# Nanobody variants against a Sulfobacillus DUF4325 protein

The target was the DUF4325 domain-containing protein from Sulfobacillus.

Target sequence: MEPLIIDCAAFCHSPILGQRAQAQPLRTLLETHIAQNHPVICDFRGVEVLTSAFMDECFGQLWDHVPHDTLRTLIRVRHLNANNHAIWQFVLAHRNTASHPRHNDA

Starting nanobody, numbered sequentially along the chain: ELQLVESGGGLVQAGGSLTVSCAASGFSISGYPLGWSRQAPGKERELVAYIDPGGIADYEDTVKGRFTISRDNAKNTLYLQMNSLKPEDTAMYYCARGKDYSDNFDYWGQGTQVTVSG

Predicted complex (target, then binder):
């Protein structure tokens, strides 16, 4: 099955993705494809600014509510610039701490 | 201890082919996305090939059609087959384990050198 490639700057009509409201349509689209078991690549080439609020509203919510193995199989985020990549790491670390307090999962 | 060990690098003529491999120990690769990155002298490390747990591959444009990433979960090994090699492919090649669903990698190998003479 060939993955759907989303040009995220074009999808959101901006190279500056700063608002939770901008993130919600993208999250809904990803949730729809996840439910259909259809792989998706989110391409952030051309996105100059990607804030923690946007990342958290879309990708942080998915990380909390979709099994991680499903996400690793169905969704790929690529071409985050260096600053955006650092924010991504912070957002996911925050979600792991807040949503699933540390305990030993098998 | 988790380890990724690359091998198979060497000197090859332009237009030639080479396969590098990455043996994983201390974990099973089957649940993880994996990648090959390269670093030429004086340049930043760049991801050139990515393969998800289901075997779907993604490549940077400069290597697409020439490089093939594959995984053998039974041997716990990742491969990169490189065809039609160019001098600009000369680099240290590293394998890496994906942490989440981005280009965020938590373990890296020590690398294997590929040198393409023109």
């Amino acid at each position: 099955m060939e993955p759907l490639i989303i040009d995220c700057a074009a999808f959101c009509h901006s190279p500056i993705l700063g608002q939770r409201a901008q993130a919600q349509p993208l999250r809904t689209l990803l949730e729809t494809h996840i439910a259909q078991n259809h792989p998706v690549i989110c391409d952030f080439r051309g996105v100059e600014v990607l804030t923690s609020a946007f990342m958290d509203e879309c990708f942080g919510q998915l990380w909390d509510h979709v099994p991680h193995d499903t996400l690793r199989t169905l969704i790929r985020v690529r071409h985050l610039n260096a600053n955006n990549h650092a924010i991504w790491q912070f957002v996911l670390a925050h979600r792991n701490t807040a949503s699933h307090p540390r305990h030993n999962d098998a | 201890e988790l380890q990724l060990v690359e091998s198979g690098g060497g000197l090859v003529q332009a237009g030639g082919s080479l396969t590098v491999s990455c043996a994983a120990s201390g974990f099973s690769i089957s649940g993880y996305p994996l990648g090959w990155s390269r670093q030429a002298p004086g340049k930043e490390r760049e991801l050139v090939a990515y393969i998800d747990p289901g075997g779907i591959a993604d490549y940077e444009d400069t290597v697409k059609g020439r490089f093939t990433i594959s995984r053998d979960n039974a041997k716990n090994t990742l491969y990169l087959q490189m065809n039609s090699l160019k001098p600009e492919d000369t680099a240290m090649y590293y394998c890496a384990r994906g942490k989440d669903y981005s280009d965020n990698f938590d373990y890296w190998g020590q690398g294997t050198q590929v040198t393409v003479s023109g």

All structures and outcomes below were computed from models of the binding interface, and none was measured.

## 1. S102→L

The substitution S102→L in the binder's CDR3 lowered computed binding sharply. The serine had lain against target V77 and W88 and hydrogen-bonded to W88. The candidate had no reliable pose, but leucine's greater bulk and lack of a hydroxyl were plausible causes.

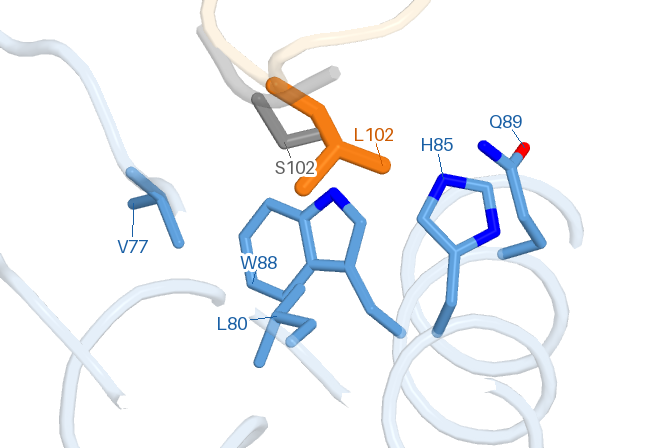
S102→L near target V77, H85 and W88, with the old side chain gray, the new one orange and target residues blue. Throughout, dashed lines are the polar contacts of just the one model drawn; a bond that most other predictions lack is treated as absent in the text.

## 2. D58→T

Computed binding fell steeply with D58→T in CDR2. The aspartate had formed salt bridges with R76 and R78 on a target strand. Neutral threonine could not supply that charge pairing, which may explain why no dependable binding mode emerged.

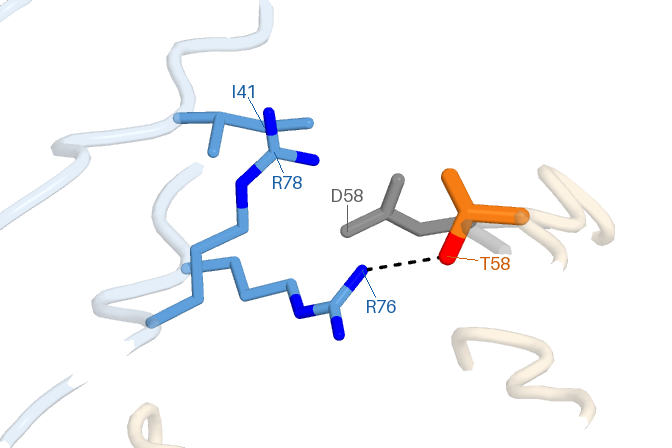
D58→T beside target I41, R76 and R78.

## 3. D58→F

At the same position, D58→F also caused a large drop in computed binding. The nanobody's placement was uncertain, but an uncharged aromatic ring was presumably a poor replacement for a carboxylate facing target R76 and R78.

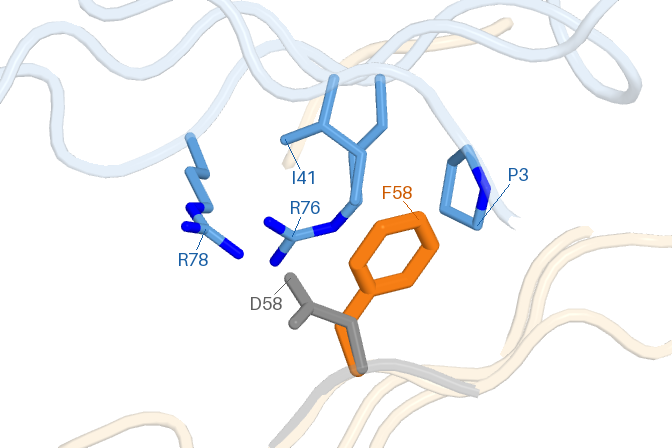
D58→F laid onto the earlier design's pose, near target I41, R76 and R78.

## 4. Y101→F

Y101→F in CDR3 left computed binding essentially unchanged. Phenylalanine kept the packing against target F59, W63, L71, I75, V77 and W88, along with the backbone hydrogen bond to V77. The hydroxyl's bond to the target F59 backbone disappeared, while binder N104 gained contact with target H85. The hydroxyl thus appeared dispensable, and the starting nanobody remained the best design so far.

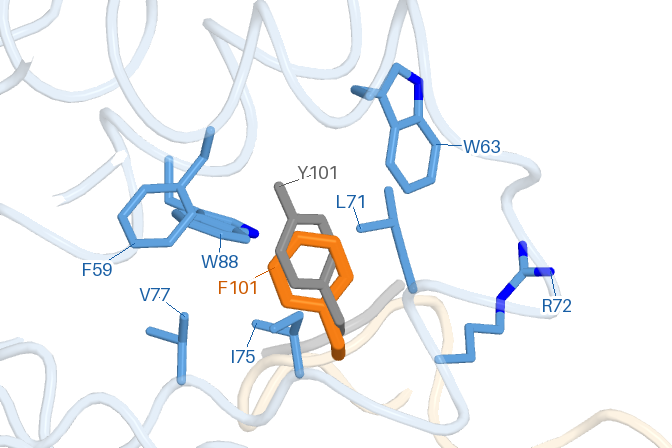
Y101→F among target F59, W63, L71, I75, V77 and W88.

## 5. S102→N

With S102→N in CDR3, computed binding went far down, and no clear pose was obtained. Asparagine can form hydrogen bonds, so polarity alone did not seem sufficient. The space beside target V77 and W88 probably suited serine's small size.

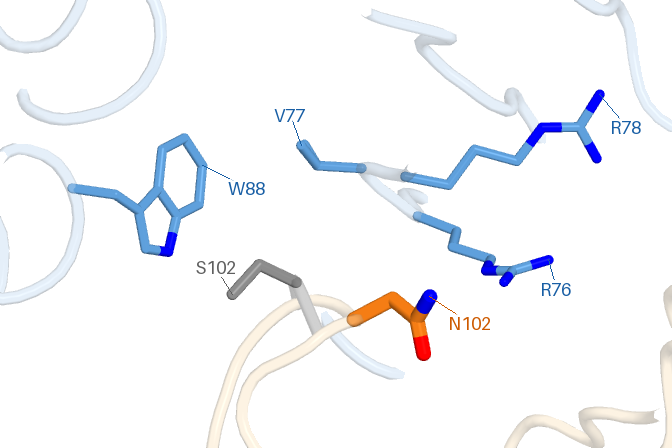
S102→N next to target V77 and W88.

## 6. N104→Y

The CDR3 substitution N104→Y raised computed binding. Asparagine had touched and hydrogen-bonded to target Q89, whereas tyrosine rested against both H85 and Q89 on a target helix. The ring's broader surface may have outweighed the lost bond.

Elsewhere, binder D58 gained packing against target R76, binder Y101 and S102 lost packing against target V77, and binder D103 lost its salt bridge to target R76. This candidate became the best design so far, and Y104 was carried forward.

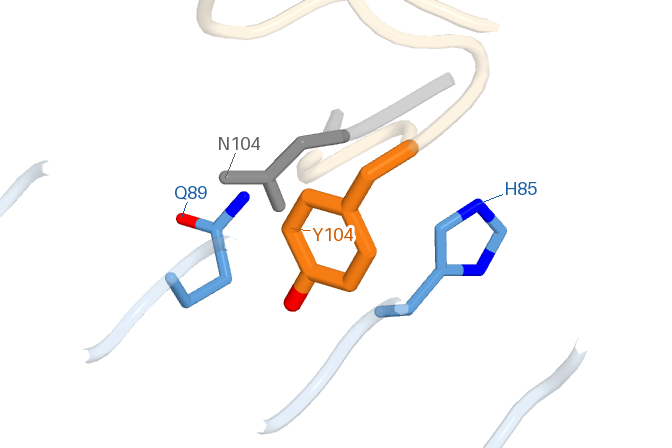
Binder N104→Y beside target H85 and Q89.

## 7. D100→M

D100→M in CDR3 reduced computed binding greatly. The aspartate had sat against target W63, W88 and L92 and hydrogen-bonded to W88 and Q89. Methionine gave no trustworthy pose despite the hydrophobic neighbors, suggesting that the polar bonds mattered here.

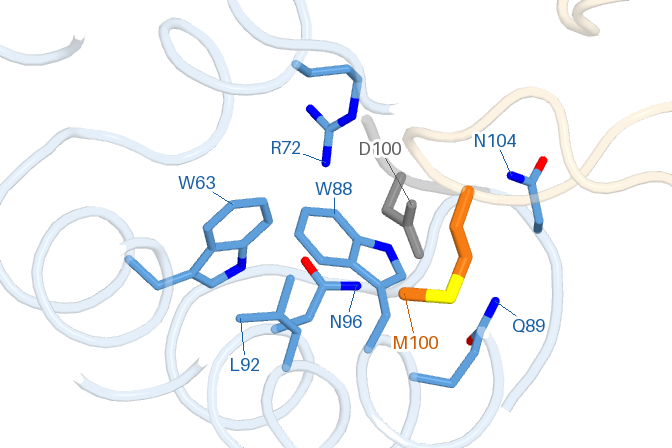
D100→M near target W63, W88, Q89 and L92.

## 8. D58→E

A large fall in computed binding followed D58→E in CDR2. The aspartate had packed against target I41 and R76 while pairing with R76 and R78. Glutamate kept the charge but added a methylene group, and its contacts could not be assigned. Together with the threonine and phenylalanine results, this implied that both charge and reach counted.

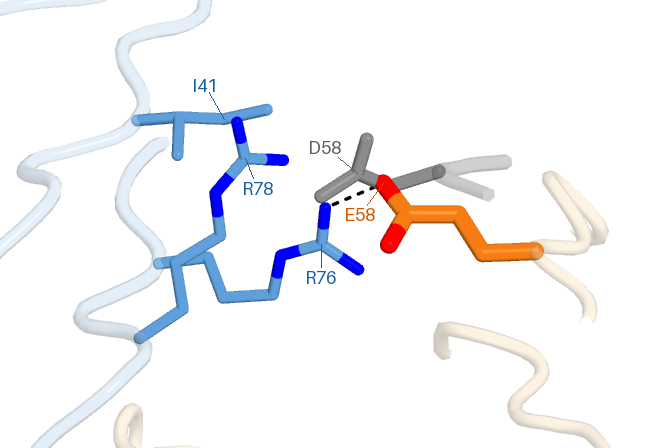
D58→E alongside target I41, R76 and R78.

## 9. D103→T

Computed binding dropped heavily with D103→T in CDR3. The aspartate had contacted target R78 and hydrogen-bonded to H85 and the H79 backbone, while its own backbone paired with target V77. The candidate lacked a settled pose. Neutral, branched threonine may have been unable to maintain this polar network.

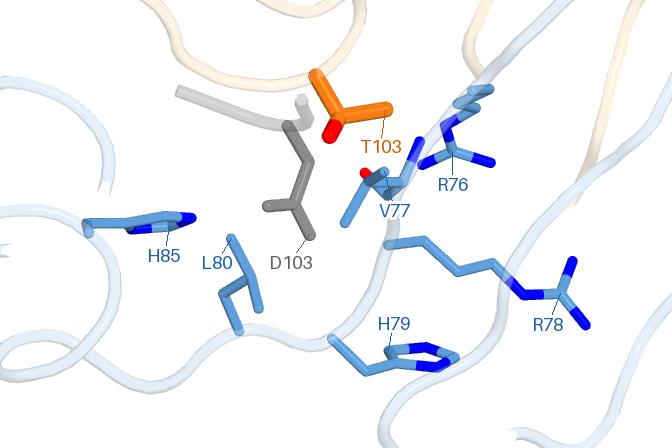
D103→T laid onto the earlier design's pose, near target V77, R78, H79 and H85.

## 10. Y101→V

Y101→V in CDR3 brought computed binding down. Valine kept the backbone bond to target V77 and touched W63, R72, I75 and W88, but no longer reached F59 or L71. Binder P53 and K99 also lost contacts with target R72, as did binder D100 with target W63. New bonds from binder S102 to target H85 and binder D103 to target R76 apparently did not compensate for an underfilled hydrophobic pocket.

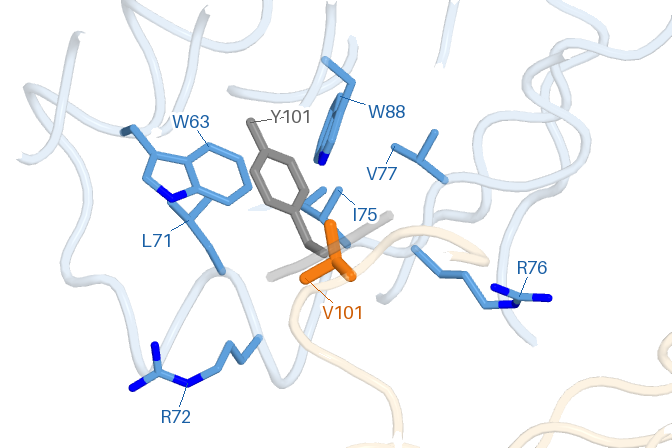
Y101→V among target W63, L71, R72, I75 and W88.

## 11. K99→F

The candidate carrying K99→F in CDR3 showed much lower computed binding. The backbone bond to target R72 survived, but lysine's hydrogen bond to target Q89 gave way to packing against N96. Binder E60 lost its salt bridge to target R45, while binder D103 regained one to target R76. The lost polar contacts may have contributed, although they did not clearly explain so large a decline.

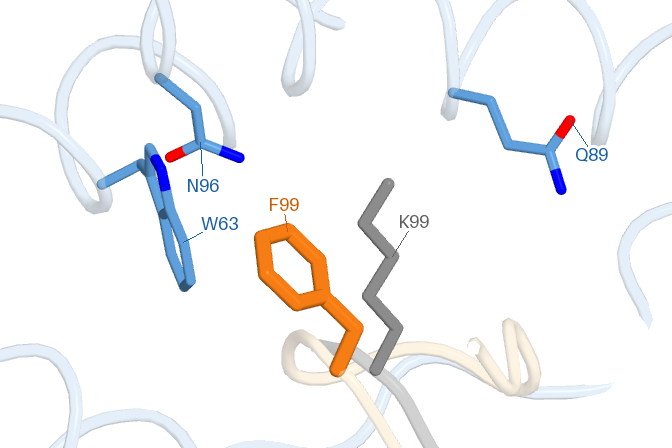
K99→F near target W63, Q89 and N96.

## 12. G31→L

In CDR1, G31→L decreased computed binding. Like glycine, leucine only grazed target D69 and R72. Binder D58 lost packing against target R76, and framework residue E60 lost its bonds to target R45 and H79, so the cost may have been indirect.

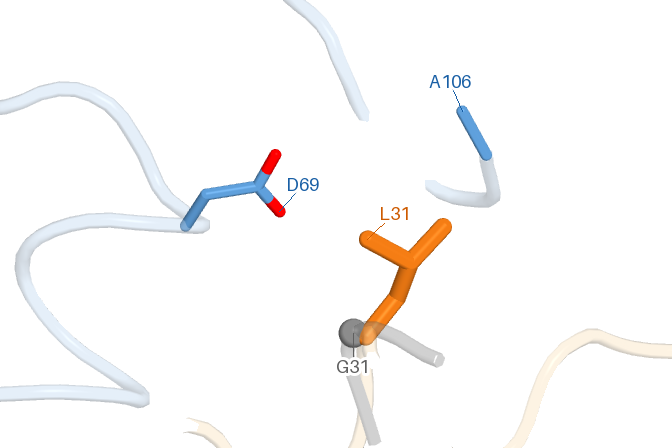
G31→L with target D69 and A106.

## 13. Y101→W

Computed binding went down sharply with Y101→W in CDR3, and the complex could not be modelled reliably. The pocket lined by target F59, W63, L71, I75 and W88 had accepted tyrosine and phenylalanine. Tryptophan was probably too large for it, just as valine seemed too small.

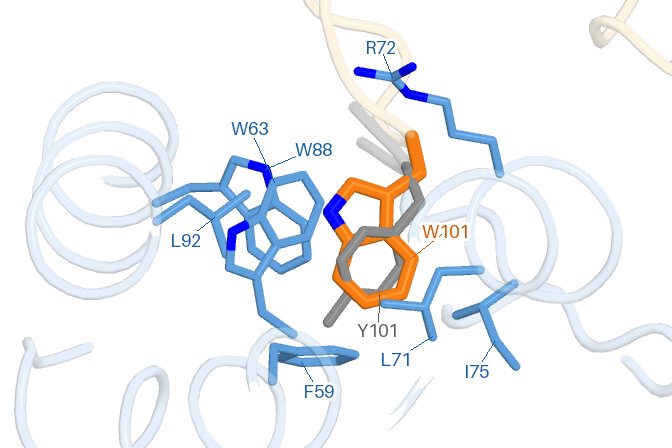
Y101→W among target F59, W63, L71, I75 and W88.

## 14. S102→I

S102→I in CDR3 produced a steep loss of computed binding. Serine had rested against target W88, whereas isoleucine yielded no convincing pose. As with leucine and asparagine, crowding was the likeliest explanation.

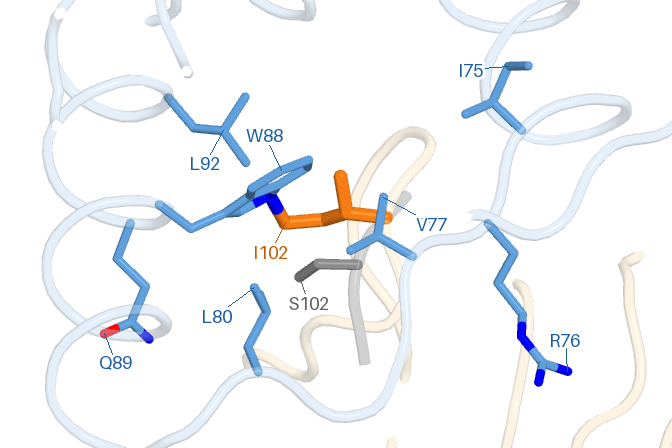
S102→I near target V77, L80 and W88.

## 15. G54→N

Computed binding went up with G54→N in CDR2. Glycine had scarcely reached target T73, but asparagine hydrogen-bonded to its backbone, plausibly anchoring the loop. Binder Y32 and P53 gained packing against target R72 and T73, respectively, and binder D103 regained its salt bridge to target R76. Binder E60 lost its bonds to target R45 and H79. N54 joined Y104 in the best design so far.

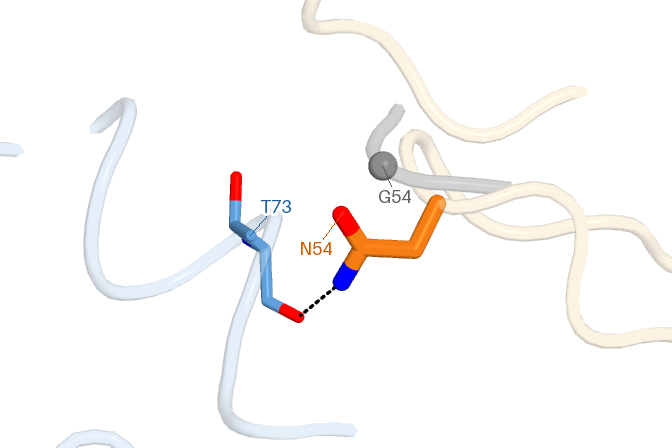
G54→N beside target T73.

## 16. D52→A

D52→A in CDR2 increased computed binding. The aspartate had made no consistent target contact, and alanine only brushed target R72 and T73. Binder N54 exchanged its hydrogen bond for packing against target T73, and binder I56 gained contact with target P39. Removing a charge with no target partner may have let the loop settle more closely. A52 was retained in the best design so far.

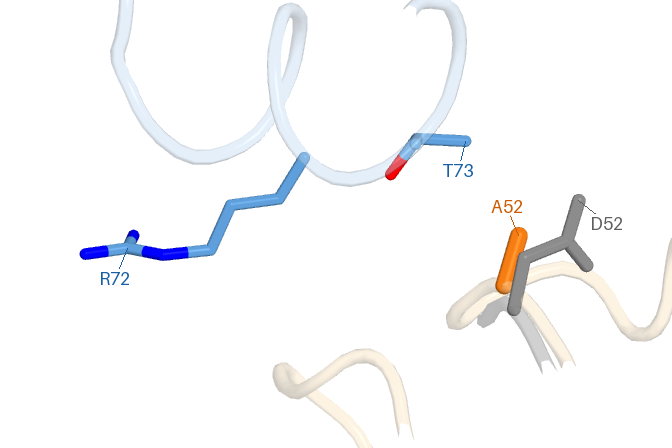
D52→A near target R72 and T73.

## 17. D100→S

With D100→S in CDR3, computed binding fell substantially. Serine still touched target W63 and hydrogen-bonded to W88, but lost the packing against W88 and L92 and the bond to Q89. Binder K99 also lost its bond to target Q89. Aspartate seemed to offer a combination of shape and polar bonding that neither serine nor methionine matched, and it was kept.

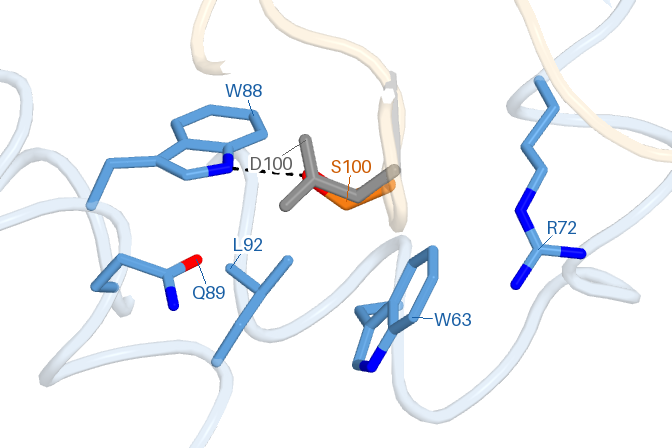
D100→S near target W63, W88, Q89 and L92.

## Overall best design and target preferences

The best design carried D52→A/G54→N/N104→Y. Its computed binding was far above that of the starting nanobody, and its interface was predicted with confidence.

Final sequence: ELQLVESGGGLVQAGGSLTVSCAASGFSISGYPLGWSRQAPGKERELVAYIAPNGIADYEDTVKGRFTISRDNAKNTLYLQMNSLKPEDTAMYYCARGKDYSDYFDYWGQGTQVTVSG

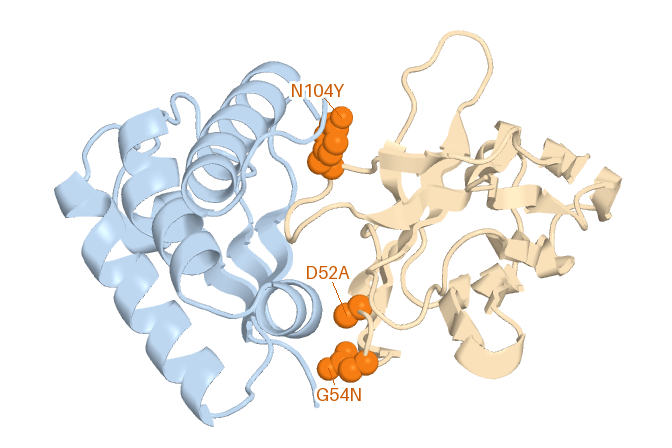
The final complex, with the target pale blue, the binder pale orange and the side chains from D52→A/G54→N/N104→Y as orange spheres.

The predictions favored an interface carried by binder D58 and CDR3. Position 58 called for aspartate opposite target R76 and R78, position 101 for tyrosine or phenylalanine in the hydrophobic pocket, and position 102 for a small serine beside target W88. Binder K99, D100 and D103 supplied the surrounding polar bonds. Computed gains came from flanking positions: an aromatic ring at 104 against target Q89, asparagine at 54 against target T73, and a small neutral residue at 52.

The predictions disfavored enlarging binder S102, lengthening or neutralizing D58, and placing a much smaller or larger side chain at 101. They also argued against removing the charged side chains at 99, 100 and 103, or adding hydrophobic bulk at 31.